# Designing a minibinder against a Ferroplasma DUF427 protein

The target is a DUF427 domain-containing protein from Ferroplasma sp., and the sequence used here may be just one domain of it.

Target sequence: MVHKIDYEKNGHHITVSPLKGRIKITLDGNTLAESTHALELKEDGYEKVYYIPLKDVKAEVIRSGTRTVCHYKGKASYYSMKLNDRIVKDAIWQYSDPSPEFTVLKDYVSFYTKNIDHVEISEE

Its site centred on an exposed strand and the adjoining loops, roughly R63 to K75. A 67-residue minibinder paired its second strand with this edge and laid its helices alongside.

Starting binder: MNVRFMREPTGGLSVAYQGDEEMSEEEFERFLEVAIEFVRRNLDEESEEERELLEILERYLRELRAR

A model of the two together, with the target as the first chain:
């Protein structure tokens, strides 16, 4: 298996690989994102995290003042979603200035699992 | 400006500030200063994650000020 990232340090073993096929993410019947170019991040003991190109996000987003700095992935920026007539605060994150080892993630975003109903993966 | 430690869903340790309005560059510099002080005050010397967090915060601050 070919990984774009294979990171091992301080007890963390993380891989990032292309997700084969099409991913579609929905909330309340709304398509938030759909892509054939997603990445899959895996760390032992944790649920998989899907990263989707920012350009493939279909949800209406609003930039947030929330910021985090992760000890190994770096600086993340956040977006809220405007969904119908409500705002879902800080539902999406992006490593906008990632650590060198995670540069591949720069143009990708991920969604908090509490803010998605369905992840559909199909081959095409 | 208040900051806190946060354990990410994927396991990583972060320092976080939750805000509503988009953060200006000056506000981000302030965030970095506050975060560095916060991490230093609460540093567990045996925690590699906390040492790495301090190191990366200091790097971001240096880069920002060099512009």
């Amino acid at each position: 298996m070919v990984h774009k990232i294979d990171y091992e340090k301080n007890g963390h073993h993380i891989t990032v690989s292309p997700l084969k096929g099409r991913i579609k993410i929905t909330l309340d019947g709304n398509t938030l994102a759909e892509s054939t170019h997603a990445l899959e991040l895996k760390e032992d003991g944790y649920e998989k995290v899907y990263y989707i190109p920012l350009k493939d996000v279909k949800a209406e987003v609003i930039r947030s003042g929330t910021r985090t700095v992760c000890h190994y992935k770096g600086k993340a920026s956040y977006y809220s979603m405007k969904l119908n007539d409500r705002i879902v605060k800080d539902a999406i994150w992006q490593y906008s200035d990632p650590s060198p080892e995670f540069t591949v993630l720069k143009d990708y975003v991920s969604f908090y699992t509490k803010n998605i109903d369905h992840v559909e993966i199909s081959e095409e | 400006m208040n900051v806190r430690f946060m354990r990410e869903p994927t396991g990583g340790l972060s320092v976080a500030y939750q805000g509503d309005e988009e953060m200006s560059e000056e506000e981000f510099e302030r965030f970095l200063e506050v975060a560095i002080e916060f991490v230093r005050r609460n540093l567990d010397e045996e925690s590699e994650e906390e040492r790495e967090l301090l190191e990366i915060l200091e790097r971001y601050l240096r880069e920002l000020r060099a512009r």

All structures and effects described here came from computation, not from experiment. Each variant was built on the best design so far, which I call the template, and compared with it. Substitutions always refer to the binder.

## The loops and the second helix

Against the starting template, the variant with P9E and E52D won on predicted affinity. In the first loop, proline had only grazed the target's Y46 and Y112, whereas glutamate packed against its K114. In the second helix, the shorter aspartate kept the hydrogen bond to target N10 but traded the one to H71 for packing. Neither substitution can be credited alone, and both went into the template.

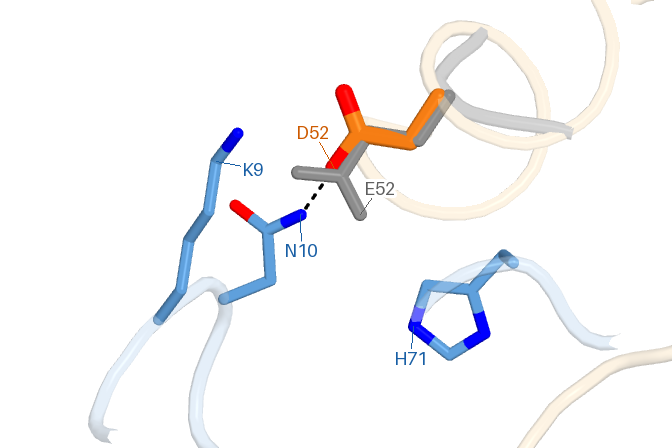
E52D beside target K9, N10 and H71, with the old side chain in gray, the new one in orange and target residues in blue. Only one of the repeated predictions is pictured each time, with dashes for its possible hydrogen bonds; a bond that most other predictions lack is treated as absent in the text.

G19Y was predicted to destabilize the complex severely. The glycine, just past the second strand, had made backbone hydrogen bonds to target S64, T66 and K89. Tyrosine bonded to the target's G65 and T66 backbone and packed on G65, but the S64 and K89 links disappeared, as did binder D20's bond to G65. This loop probably needed a backbone shape that glycine adopts more easily.

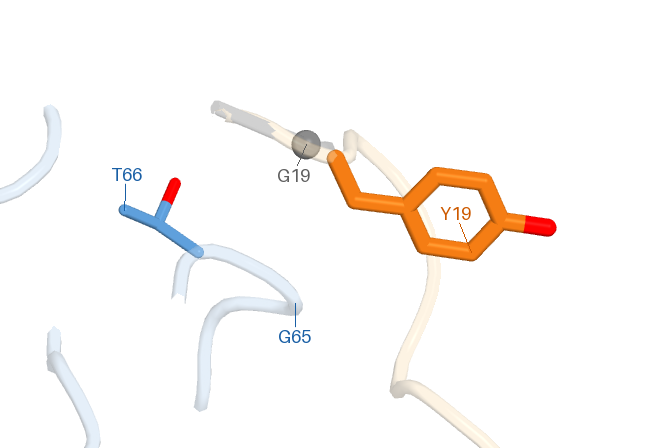
G19Y with target G65 and T66.

Compared with the template, the binder carrying Q18R showed essentially no change in predicted affinity. Glutamine had brushed target T66 and D90, and arginine merely added K89 to those glancing contacts. No salt bridge formed with D90, so I inferred that the new charge had little to do. Q18 stayed.

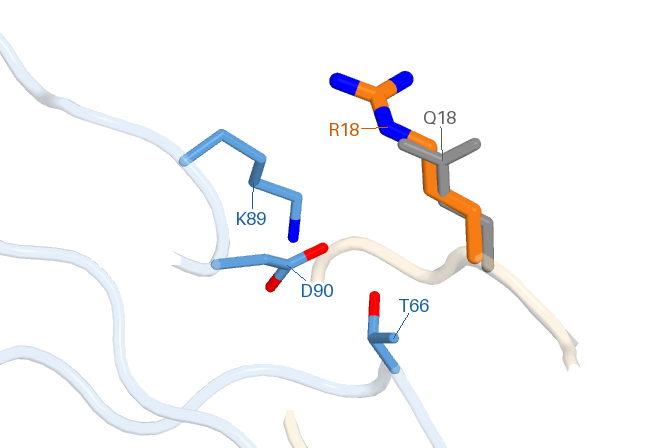
Q18R near target T66, K89 and D90.

Next came E22D, which raised the modelled affinity. In the loop leading to the first helix, glutamate had packed on target R63 and formed a salt bridge with it. Aspartate kept those interactions and also bridged to target R67. The shorter side chain seemed to hold its carboxylate in a better spot between the arginines, and D22 joined the template.

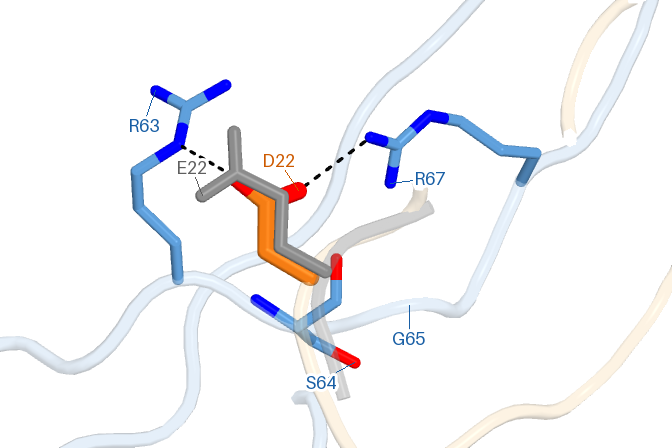
E22D with target R63, S64, G65 and R67.

## The strands and the acidic loop

The L13A variant lost to the template on predicted affinity. This second-strand position hydrogen-bonded to target H71 through its backbone, and alanine did so just as leucine had. The contacts therefore did not explain the loss. Leucine may have helped to support the strand within the binder's own fold.

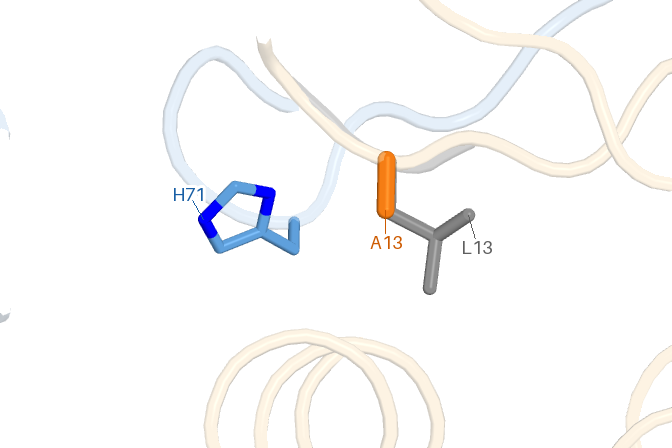
L13A next to target H71.

In the model, D22N strongly destabilized the complex. Asparagine is nearly the same size as aspartate but neutral, and it kept no steady contact with the target, losing the salt bridges to R63 and R67. Backbone bonds at binder G19 and D20 were disrupted too. Together with E22D, this suggested that a negative charge here anchored the whole loop.

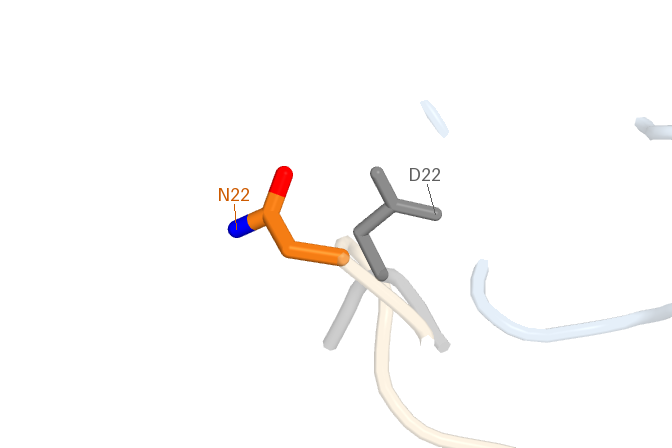
D22N, with the old binder laid onto the new pose and no target residue close enough to be drawn.

The binder carrying M6G showed a large loss of predicted affinity. Methionine, on the first strand, had packed against target T68, and glycine left nothing to make that contact. Binder L53 also came off target V69. Glycine is a poor strand former, so a looser binder sheet may have mattered as much as the missing packing.

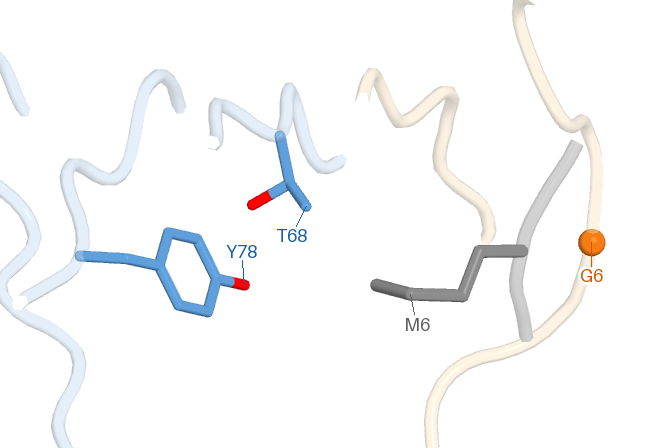
M6G with target T68 and Y78.

With G12S and D20R together, predicted affinity fell sharply. The model could no longer place the binder reliably, so there were no new contacts to interpret. Binder G12 had sat lightly against target C70, H71 and Y72, while D20 had bonded to the G65 backbone. Serine might have crowded the strand pairing, or arginine might have been repelled by the basic patch, but this variant could not separate the two.

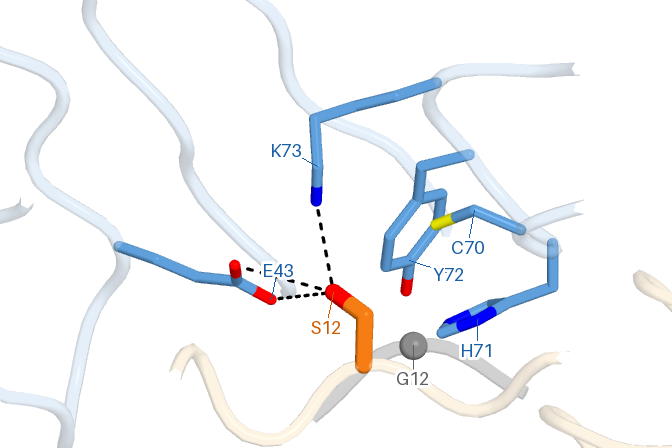
G12S with target E43, C70, H71, Y72 and K73.

## The rim of the interface

The E9D variant tied with the template on predicted affinity. In this template, the loop glutamate only skimmed target Y46 and Y112, and aspartate skimmed Y46 alone. With the side chain so loosely engaged, its length apparently mattered little. E9 was retained.

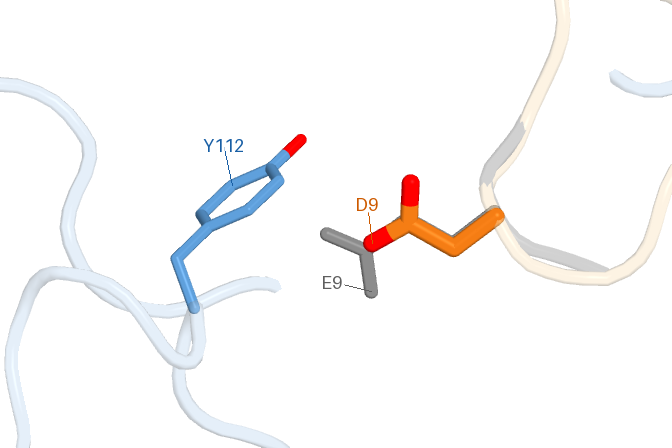
E9D near target Y112.

E48D left the computed stability of the complex about the same. Both acids packed against target N10 from the start of the second helix, so shortening the side chain preserved its contact as well as its charge. The template kept E48.

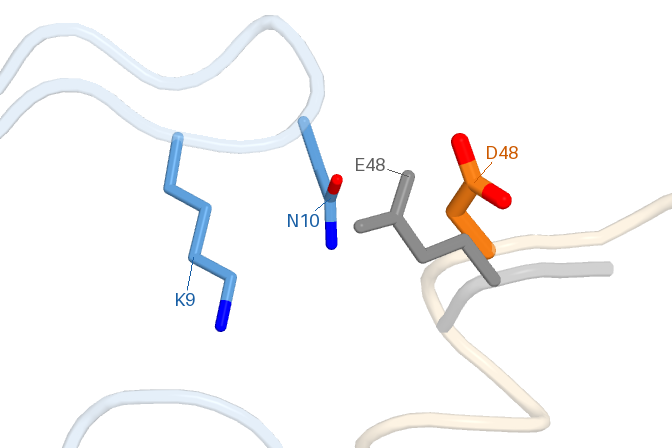
E48D beside target K9 and N10.

Relative to the template, the binder carrying Q18Y showed no real change in expected affinity. Tyrosine packed on target T66, which glutamine had only brushed, but the extra contact brought no clear benefit. As with arginine, the position looked tolerant, and Q18 remained.

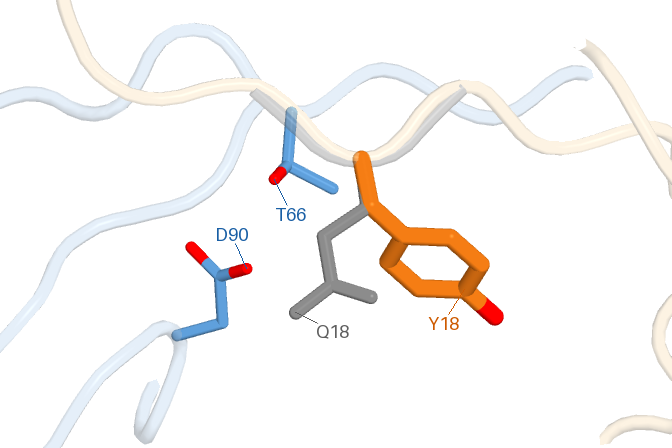
Q18Y with target T66 and D90.

## The surface around the target strand

Combining M6H and Y60E lowered the predicted affinity. Histidine gave up methionine's packing on target T68 and only grazed Y112. On the second helix, Y60 had packed on target V69, G74, K75 and D97 and hydrogen-bonded to the backbone of the last two. Glutamate still packed on K75 and gained a salt bridge to it, but sat near the like-charged D97. Either substitution could have contributed to the loss.

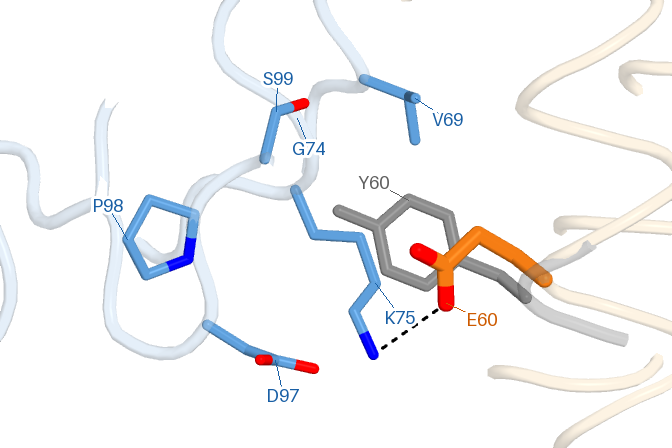
Y60E with target V69, G74, K75, D97, P98 and S99.

The A16D variant lost heavily to the template on modelled affinity. Alanine, in the middle of the second strand, had made only faint contact with target R67 and T68. Aspartate packed on T68 but found no salt bridge with R67. The likely costs were a partly buried, unpaired charge and aspartate's poor fit in strands.

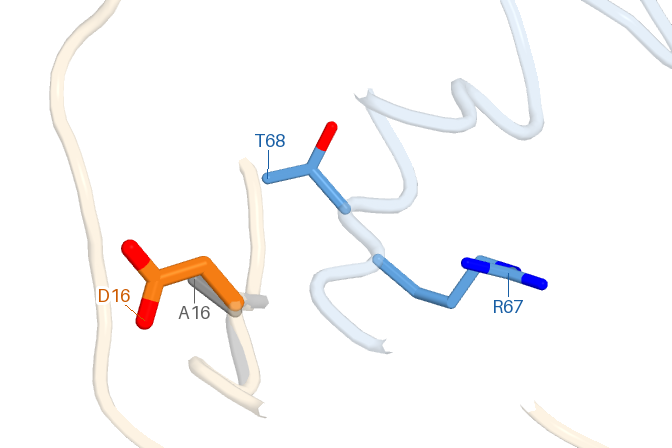
A16D with target R67 and T68.

Y60W was computed to destabilize the complex substantially. Tryptophan still packed on target K75 and D97, but lost the hydrogen bonds to their backbone and the packing on V69 and G74. A bigger aromatic ring was evidently no replacement for tyrosine's particular shape and hydroxyl group.

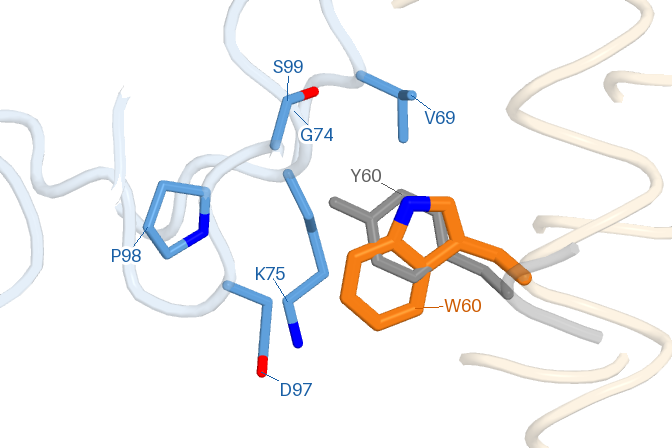
Y60W with target V69, G74, K75, D97, P98 and S99.

The binder carrying M23K and F31Y showed a steep drop in predicted affinity. M23, in the loop, had packed on target R67, and F31, in the first helix, on target V69. Neither replacement held a steady contact, and backbone bonds at binder G19 and D20 were lost as well. Lysine beside an arginine and a hydroxyl beside a valine were both plausible penalties, though their shares could not be told apart.

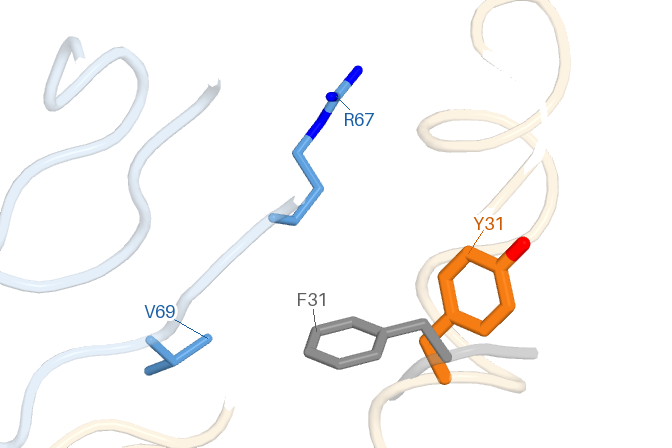
F31Y with target R67 and V69.

## The flanks of the paired strands

D20E neither raised nor lowered the predicted affinity appreciably. This loop residue bonded to target G65 through its backbone, which glutamate did equally well while keeping the negative charge. D20 stayed in the template.

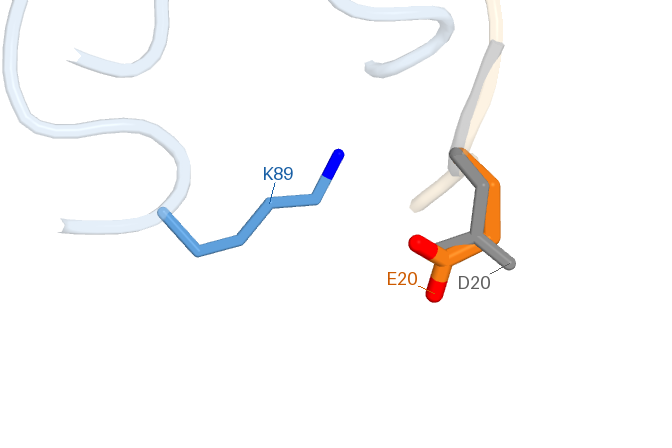
D20E near target K89.

The E48I variant tied with the template on computed affinity. Isoleucine made only a glancing contact with target N10, where glutamate had packed against it. Since both aspartate and a hydrophobic side chain were tolerated, this helix position probably contributed little. E48 was kept.

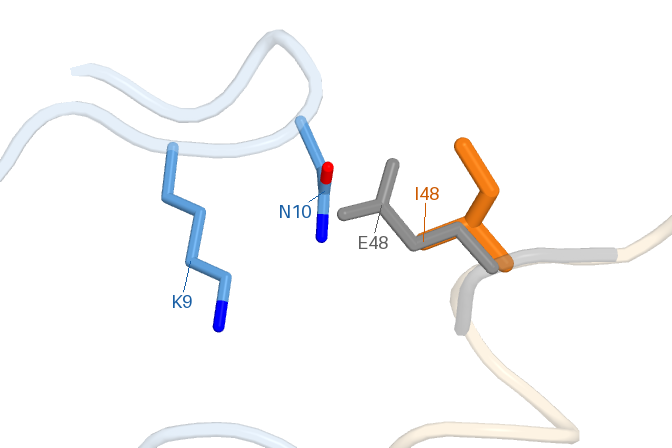
E48I beside target K9 and N10.

E8D was predicted to stabilize the complex. On the first strand, glutamate had packed on target C70, hydrogen-bonded to Y95 and formed a salt bridge with K73. Aspartate kept only the salt bridge. Its neighbour, binder E9, now packed on target V49, hydrogen-bonded to Y51 and made its own bridge to K73. The shorter side chain seemed to make room for E9 to settle in, and D8 entered the template.

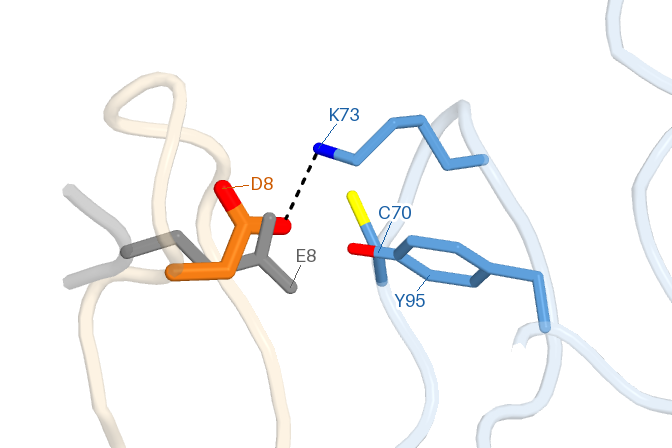
E8D with target C70, K73 and Y95.

Compared with that template, the binder carrying F28M showed no meaningful change in predicted affinity. Phenylalanine had packed on target K75 from the first helix, and methionine reached R67 as well. Either nonpolar side chain apparently served against the hydrocarbon stems of these basic residues, and F28 was retained.

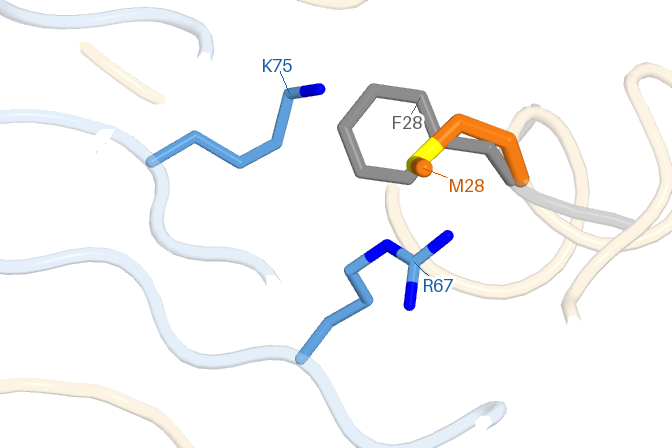
F28M with target R67 and K75.

## What the target wants from a binder

The best design carried E8D, P9E, E22D and E52D. It was predicted to bind far better than the starting design, with a confidently modelled interface.

Final binder: MNVRFMRDETGGLSVAYQGDEDMSEEEFERFLEVAIEFVRRNLDEESEEERDLLEILERYLRELRAR

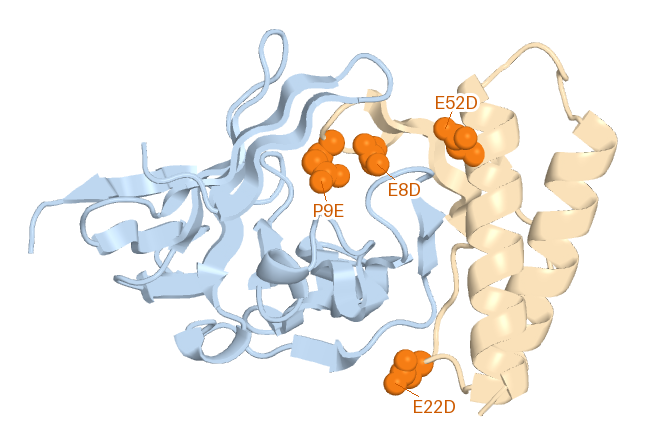
The final complex, with the target in pale blue, the binder in pale orange and side chains that differ from the start as orange spheres.

The predictions favored a strand whose backbone, at binder L13, V15 and Y17, paired with target H71, V69 and R67. Around it, they preferred leucine at binder position 13, a small uncharged alanine at 16, glycine at 19 and methionine at 6, although M6 made no steady target contact in the final model.

They also favored acids at both ends of that pairing. Binder D8 and E9 engaged target K73, with E9 also reaching V49, Y51, W93 and Y95. Binder D22 lay against target R63 and, in the final model, bridged to R67. Aspartate did better than glutamate at both 8 and 22.

From the helices, nonpolar F31, L53 and L57 covered target V69, while binder M23 rested on R67. Binder Y60 combined packing with hydrogen bonds to the backbone of target K75 and D97. Binder positions 18, 28 and 48 tolerated the substitutions tried, and position 20 accepted either acid.

The predictions argued against neutralizing binder position 22, putting bulk at 19, charge at 16 or glycine at 6, and swapping Y60 for tryptophan. The pairs G12S with D20R, M23K with F31Y, and M6H with Y60E were also disfavored, though only as combinations.